Target, replication factor A protein 3 from Diversisporales (possibly a single domain): MSDVINKATPRINSTLLSKYRNEVVRLIGRVKESSKNSAVLEASDKGQIRILLSPETILQANKIVEIIGRVRDDHSLQELNTTNFGEEFDLDLYENAVQVAQKYSKLFF

Starting minibinder, 85 residues: RLLSGSLRLTVAVIPLDEDGNAFAEVVRAYDDDDNLVARAFELYKRDPDRPGAILYEIDDLEDGQRYSFYLDADGRPAARAERLD

Predicted structure:
Amino acid sequence: MSDVINKATPRINSTLLSKYRNEVVRLIGRVKESSKNSAVLEASDKGQIRILLSPETILQANKIVEIIGRVRDDHSLQELNTTNFGEEFDLDLYENAVQVAQKYSKLFF
Amino acid sequence: RLLSGSLRLTVAVIPLDEDGNAFAEVVRAYDDDDNLVARAFELYKRDPDRPGAILYEIDDLEDGQRYSFYLDADGRPAARAERLD
């Protein structure tokens, strides 16, 4: 019964991309810029991450979004799903949760 | 991994619908003295649209801190922190 078929998707910030190469992860960040098929997000740790967007995904600058995506070898994040979190989501608080998860990494991965 | 210590984990998976499209996962971590040191709740749902639903909550019980990510009364994602005793 303890086997979860869908493993917990790790919640990461920009410094953790290298740890999760080729894995699907969850990241929340503020859109800094967006163009056709790509965006740059500022993650909860203030690092910038390049996002490779699905063709149908449109992001707006200054919105906070959650990206579920696959980490590429160049540390970009290939978007699989996007959720809009508005403009007021507390990213600094989210970073604290990322740090707790890393502190007890066996718990969440 | 031996170098990462001796945390003992328990996992409960709680189905939330009849079709298996939503479930919750509760994970608890214990140290070598059987003290609960961390606990997490995660909602896995295709469309988590209920106001008030907890999407993710994580407790650092050594530091006495809870972080919760949920849908507020308007159905918008929100975050809060709470001291634990």
């Amino acid at each position: 019964m303890s086997d979860v078929i869908n493993k917990a998707t790790p919640r990461i910030n920009s410094t953790l991309l290298s740890k999760y190469r080729n894995e699907v992860v969850r990241l929340i960040g503020r859109v800094k810029e967006s163009s056709k098929n790509s965006a740059v997000l500022e993650a909860s740790d203030k690092g910038q991450i390049r996002i490779l967007l699905s063709p149908e995904t449109i992001l707006q600058a200054n919105k906070i979004v959650e990206i579920i995506g696959r980490v590429r070898d160049d540390h970009s994040l290939q978007e699989l799903n996007t959720t809009n979190f508005g403009e007021e989501f507390d990213l600094d608080l989210y970073e604290n949760a990322v740090q707790v998860a890393q502190k007890y990494s066996k718990l969440f991965f | 991994r031996l170098l990462s210590g001796s945390l003992r984990l328990t996992v409960a998976v709680i189905p939330l619908d009849e079709d298996g499209n939503a479930f919750a996962e509760v994970v608890r971590a214990y140290d070598d003295d059987d003290n609960l040191v961390a606990r997490a709740f995660e909602l896995y749902k295709r469309d988590p649209d209920r106001p008030g639903a907890i999407l993710y909550e994580i407790d650092d019980l050594e530091d006495g801190q809870r972080y919760s990510f949920y849908l507020d009364a308007d159905g918008r994602p929100a975050a809060r922190a709470e001291r634990l005793d």

The site centred on a target helix bearing Leu93, Ala97 and Val100, against which the binder laid the strands carrying Ile58, Tyr67 and Phe69. The target's Phe85 and Phe89 lay to one side, its Lys103 and Tyr104 to the other, and its Arg11 and Arg26 formed a charged patch. All structures and outcomes described here were predicted by computation, and none was checked by experiment.

## Round 1: A29L and D60N

Predicted binding deteriorated after the binder mutations A29L and D60N. Ala29 had made no steady contact, but Asp60 had packed against the target's Val100 and Tyr104, hydrogen-bonded to Tyr104 and formed a salt bridge with Lys103. Asparagine lacks the charge for that bridge, a possible reason why no reliable pose emerged.

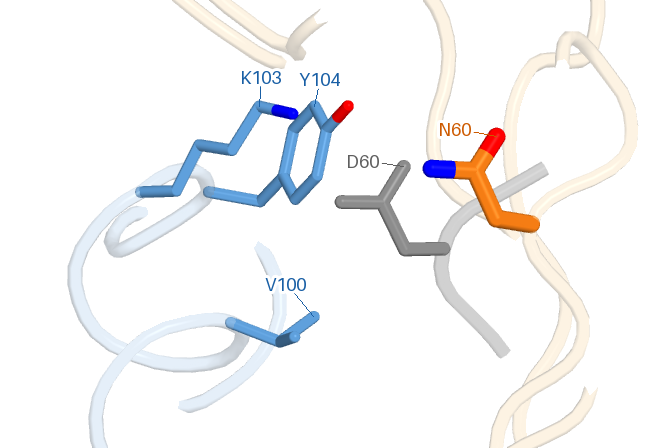
D60N on the earlier pose, with the old side chain gray, the new one orange and the target's Val100, Lys103 and Tyr104 blue. Dashes in these pictures mark polar contacts in a single prediction; the description keeps to bonds found in a majority of the models.

## Round 2: A29M and P77Q

If tested, A29M with P77Q should fall far behind the running best. Pro77 had rested on the target's Phe85, and the variant could not be placed with confidence. Polar glutamine may suit that aromatic neighbour poorly, although the larger residue at position 29 could also have been responsible.

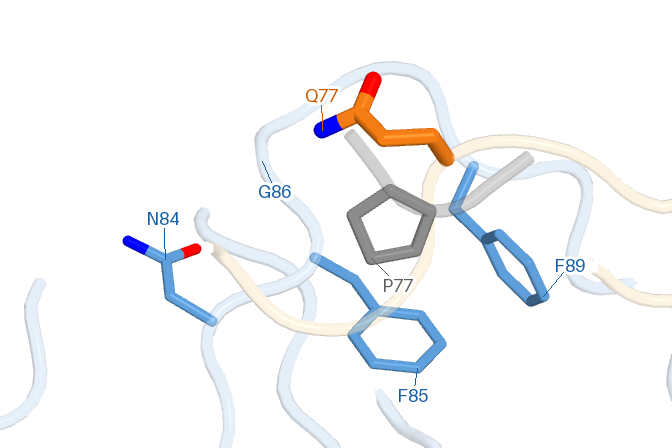
P77Q laid onto the earlier pose near the target's Phe85 and Phe89.

## Round 3: V13F and V27P

V13F with V27P was expected to weaken binding greatly. Neither valine had touched the target steadily, so lost contacts did not explain the uncertain pose. Proline removes a backbone hydrogen-bond donor from a strand and phenylalanine adds bulk, so either might have disturbed the binder's fold.

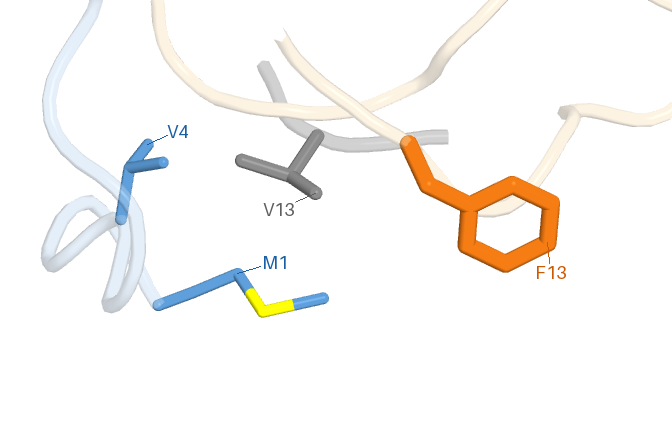
V13F laid onto the earlier pose near the target's Met1 and Val4.

## Round 4: I58M and Y67R

Modelled binding deteriorated sharply after I58M and Y67R, leaving no convincing pose. Ile58 had packed against the target's Ala97, Val100 and Ala101, and Tyr67 against Leu93, Asn96, Ala97 and Val100. This largely nonpolar helix face probably accommodated arginine's charge badly, and flexible methionine may have fitted less snugly than isoleucine.

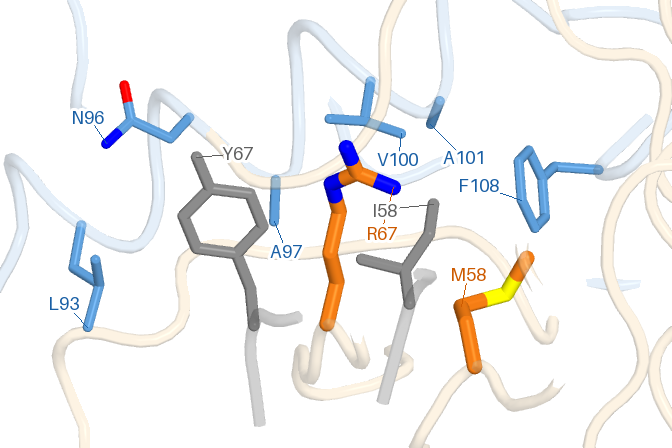
Y67R and I58M on the earlier pose beside the target's Leu93, Ala97, Val100 and Ala101.

## Round 5: Y56F and Y67E

In a test, Y56F with Y67E should finish well behind the running best. No dependable pose was found. Tyr56, which had leaned on the target's Arg11, lost only a hydroxyl, whereas Glu67 brought a carboxylate to the nonpolar helix face, seemingly the harsher change.

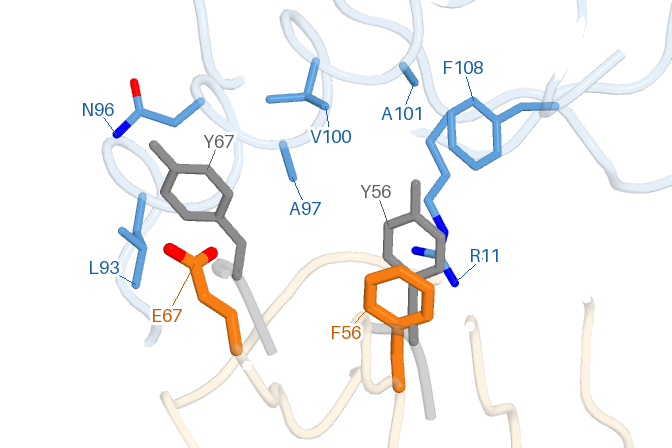
Y67E and Y56F on the earlier pose near the target's Arg11, Leu93 and Val100.

## Round 6: R28I and A79K

The forecast for R28I with A79K was much weaker binding. Arg28 had no stable contact, while Ala79 had sat against the target's Phe89 and Leu93. A long, charged lysine may not have fitted there, which would account for the lack of a clear pose.

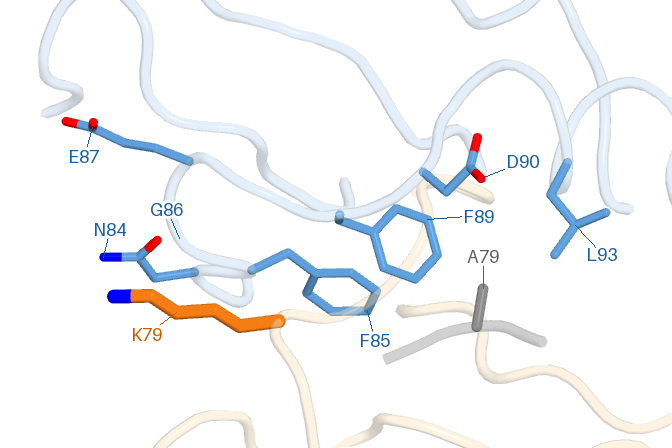
A79K laid onto the earlier pose near the target's Phe89 and Leu93.

## Round 7: Y56F and P77F

Predicted binding improved after Y56F and P77F, and both were carried forward. Phe56 kept the contact with the target's Arg11 and added Tyr94 and Phe108, perhaps because a ring without a hydroxyl settled more easily among aromatic neighbours. Phe77 reached the target's Phe89 as well as Phe85, while the binder's Ala79 lost touch with Phe89. The round did not separate the two mutations' contributions.

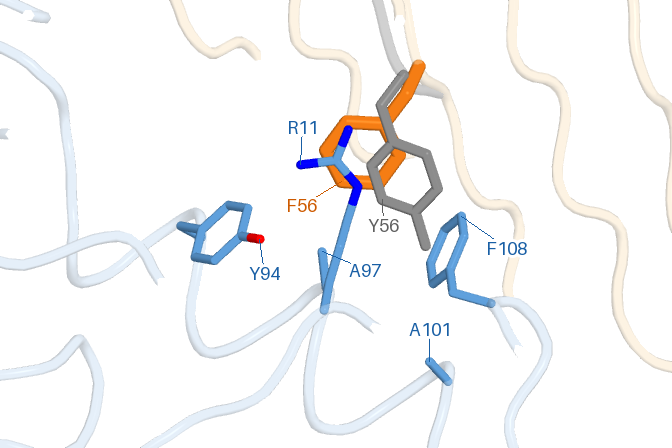
Y56F among the target's Arg11, Tyr94 and Phe108.

## Round 8: F56W and Y67E

If tested, F56W with Y67E should trail the running best by a wide margin. The pose became unreliable. Tryptophan may have crowded the space by the target's Arg11, Tyr94 and Phe108, but glutamate again replaced Tyr67 against the helix, so tryptophan could not be judged alone.

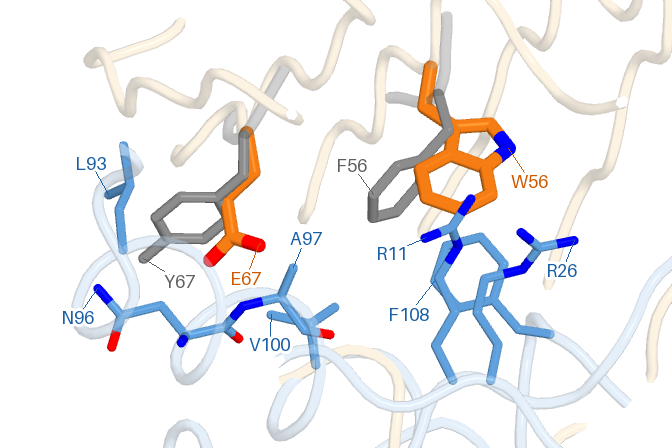
Y67E and F56W on the earlier pose near the target's Arg11, Val100 and Phe108.

## Round 9: F56Y and D60N

F56Y with D60N was predicted to weaken binding severely, with no trustworthy pose. The pair restored the hydroxyl at position 56 and removed the charge facing the target's Lys103. Since Tyr56 had been compatible with the starting pose, suspicion fell again on the loss of Asp60.

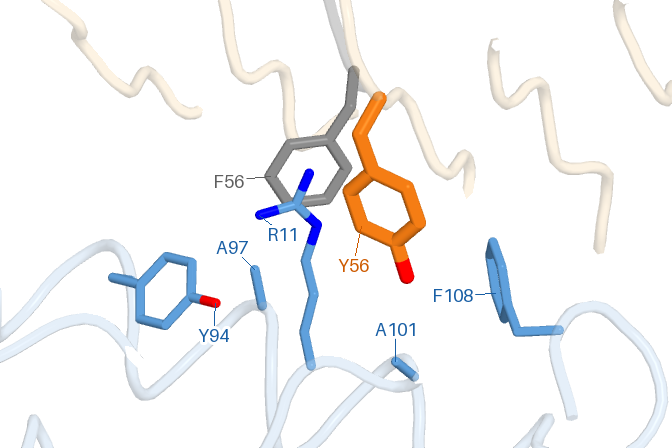
F56Y beside the target's Arg11, Tyr94 and Phe108.

## Round 10: E42V

Computed binding deteriorated drastically after E42V alone. Glu42 had formed a salt bridge with the target's Arg11, which short, nonpolar valine cannot do. That a single mutation left the pose unresolved suggested that this charge pair anchored the interface.

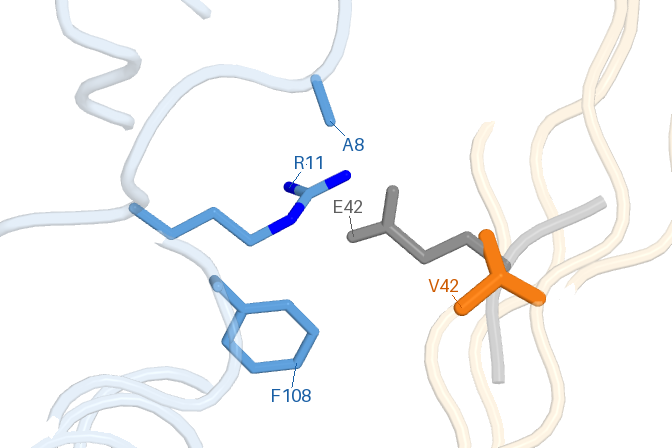
E42V on the earlier pose near the target's Ala8, Arg11 and Phe108.

## Round 11: L7M and R80Y

Put to the test, L7M with R80Y should come out behind the running best. Leu7, in a loop, had packed against the target's Tyr104, whereas Met7 lay on Leu107. Position 80 only grazed the target's Leu93 in either form. The binder's Ala29 and Ala38 gained contacts with Leu107 and Phe108 respectively, but these apparently did not compensate, perhaps because packing on Tyr104 mattered more.

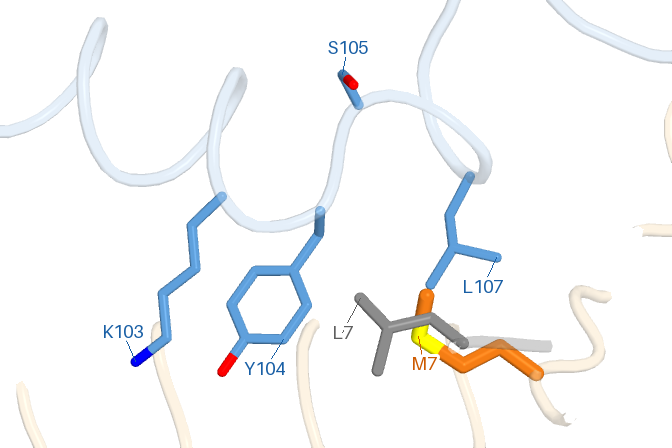
L7M near the target's Tyr104 and Leu107.

## Round 12: R50Q and F77A

R50Q with F77A was expected to leave binding about unchanged, and the pair was not retained. Loop position 50 made no steady contact before or after, and Ala77 still touched the target's Phe85 and Phe89. The binder's Leu71 also met Phe85, its Glu25 met Lys7, and its Glu42 bridged to Arg26. A large ring at position 77 thus seemed dispensable, hinting that Phe56 had mattered more in round 7.

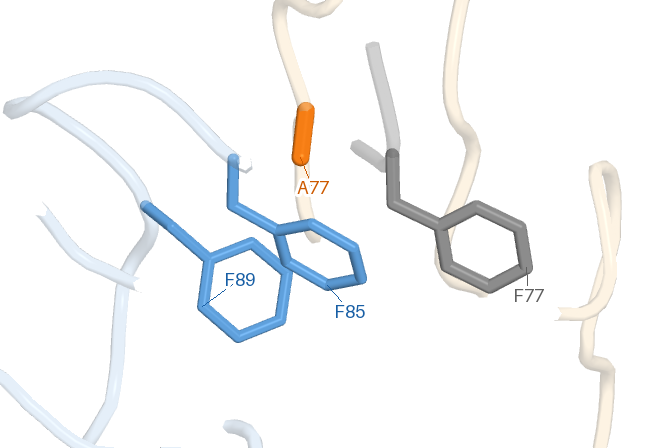
F77A beside the target's Phe85 and Phe89.

## Round 13: A38L and E42R

Predicted binding deteriorated steeply after A38L and E42R, and no firm pose remained. Arg42 put a positive charge where glutamate had paired with the target's Arg11, probably turning attraction into repulsion. Leucine may also have been too large where Ala38 had abutted the target's Tyr104.

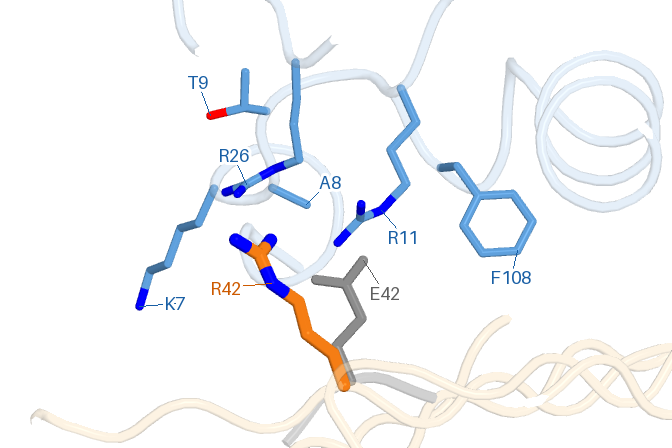
E42R near the target's Arg11 and Arg26.

## Round 14: F56I

If tested, F56I should land far behind the running best. The binder shifted, and Ile56 met the target's Phe85 and Phe89 instead of Arg11, Tyr94 and Phe108. The binder's Ile58 lost its contact with Ala101, and its Ala81 lost Leu93. Hydrophobicity alone appeared insufficient, as branched isoleucine cannot offer arginine a flat aromatic face.

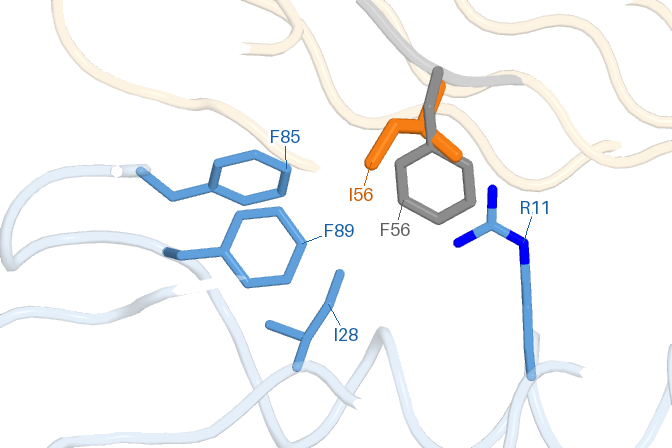
F56I, with the old binder laid onto the new pose, near the target's Arg11, Phe85 and Phe89.

## Round 15: E42H and I58L

The expectation for E42H with I58L was far weaker binding, and the pose was again uncertain. Histidine could not supply Glu42's negative charge to the target's Arg11. Leucine also altered the branching at position 58, where isoleucine had nestled among the target's Ala97, Val100, Ala101, Leu107 and Phe108, though the lost salt bridge may have been reason enough.

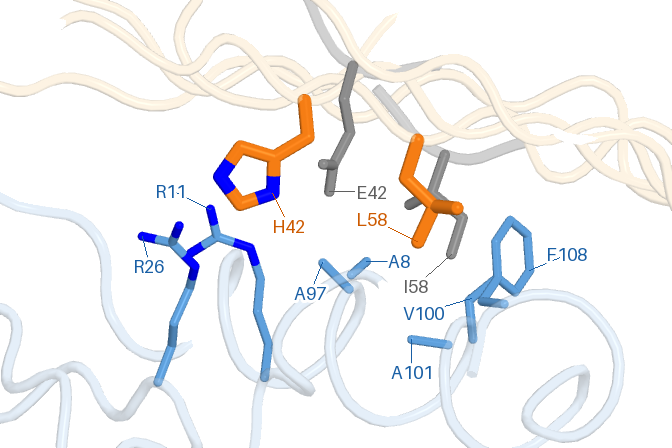
I58L and E42H near the target's Arg11, Arg26, Ala97 and Val100.

## Round 16: E25R

Modelled binding improved after E25R, which joined the running best. Glu25 had only brushed the target's Ala8, whereas Arg25 packed against it. No new salt bridge appeared, so the benefit may have come from arginine's longer reach or from the change in charge.

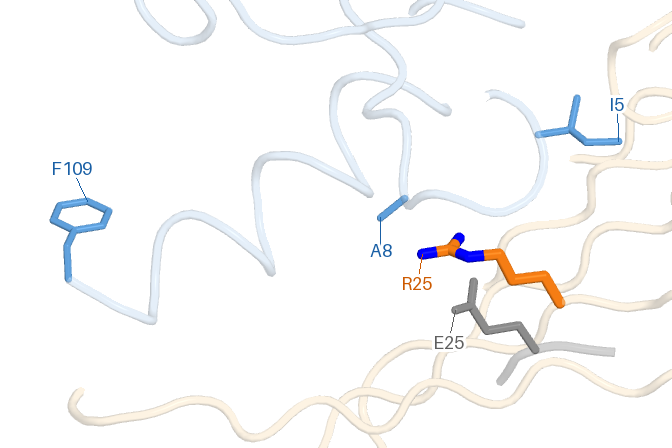
E25R near the target's Ile5, Ala8 and Phe109.

## Round 17: Y67Q and F69Y

Under test, Y67Q with F69Y should fall a long way behind the running best. Tyr67 had covered the target's Leu93, Asn96 and Val100, and Phe69 had lain among Phe89, Leu93, Tyr94 and Ala97. The variant adopted a different pose in which neither new residue held a steady contact. Added polarity probably made this patch costly to bury.

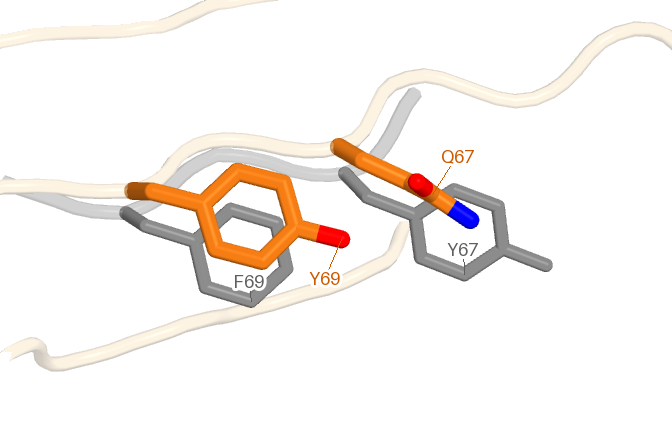
F69Y and Y67Q, with the old binder laid onto the new pose and no target residue near enough to draw.

## Round 18: R28E and Y67I

R28E with Y67I was predicted to strengthen binding, and both were kept. Position 28 still made no lasting contact. Ile67 packed against the target's Asn96 and Ala97, giving up tyrosine's contacts with Leu93 and Val100. The binder's Phe69 gained Arg11 and its Ala79 regained Phe89, while its Phe69 and Ala81 both lost Leu93. A compact nonpolar side chain may have let the sheet settle better, but an effect of the charge reversal could not be excluded.

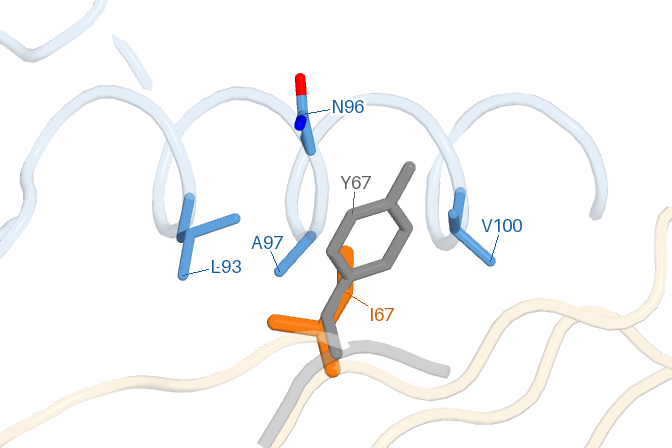
Y67I beside the target's Leu93, Asn96, Ala97 and Val100.

## The resulting design

The best design overall carried E25R, R28E, Y56F, Y67I and P77F. Its interface was confidently modelled, and its predicted binding was far better than that of the start.

Final sequence: RLLSGSLRLTVAVIPLDEDGNAFARVVEAYDDDDNLVARAFELYKRDPDRPGAILFEIDDLEDGQRISFYLDADGRFAARAERLD

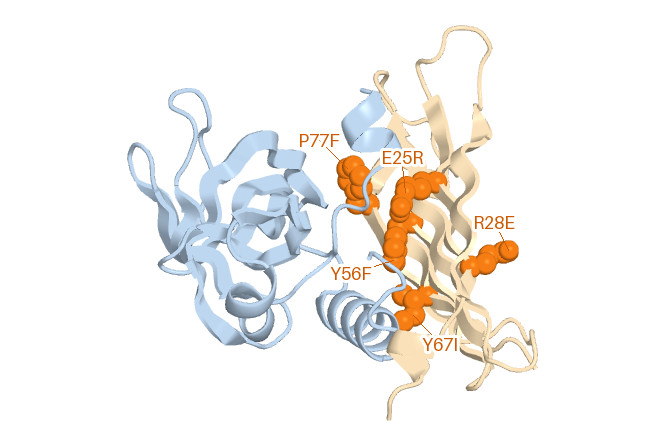
The final complex, with the target pale blue, the binder pale orange and the side chains that differ from the start as orange spheres.

The predictions favored a nonpolar centre on the binder: Ile58, Ile67 and Phe69 over the target helix around Ala97, small Ala79 against the target's Phe89 and Leu93, and an aromatic ring, preferably phenylalanine, at position 56 beside the target's Arg11. Around this centre they favored acidic side chains, with Glu42 facing the target's Arg11 and Arg26, and Asp60, Glu62 and Asp63 facing its Lys103. The binder's Leu7, Val37 and Ala38 enclosed the target's Tyr104, arginine was preferred to glutamate at position 25 beside the target's Ala8, and position 77 accepted nonpolar residues large or small.

The clearest changes to avoid, each computed on its own, were replacing Glu42 with valine and Phe56 with isoleucine. Paired mutations also argued, less directly, against neutralizing Asp60, placing charged or amide side chains at position 67, adding lysine at 79 and putting proline into the strand at 27.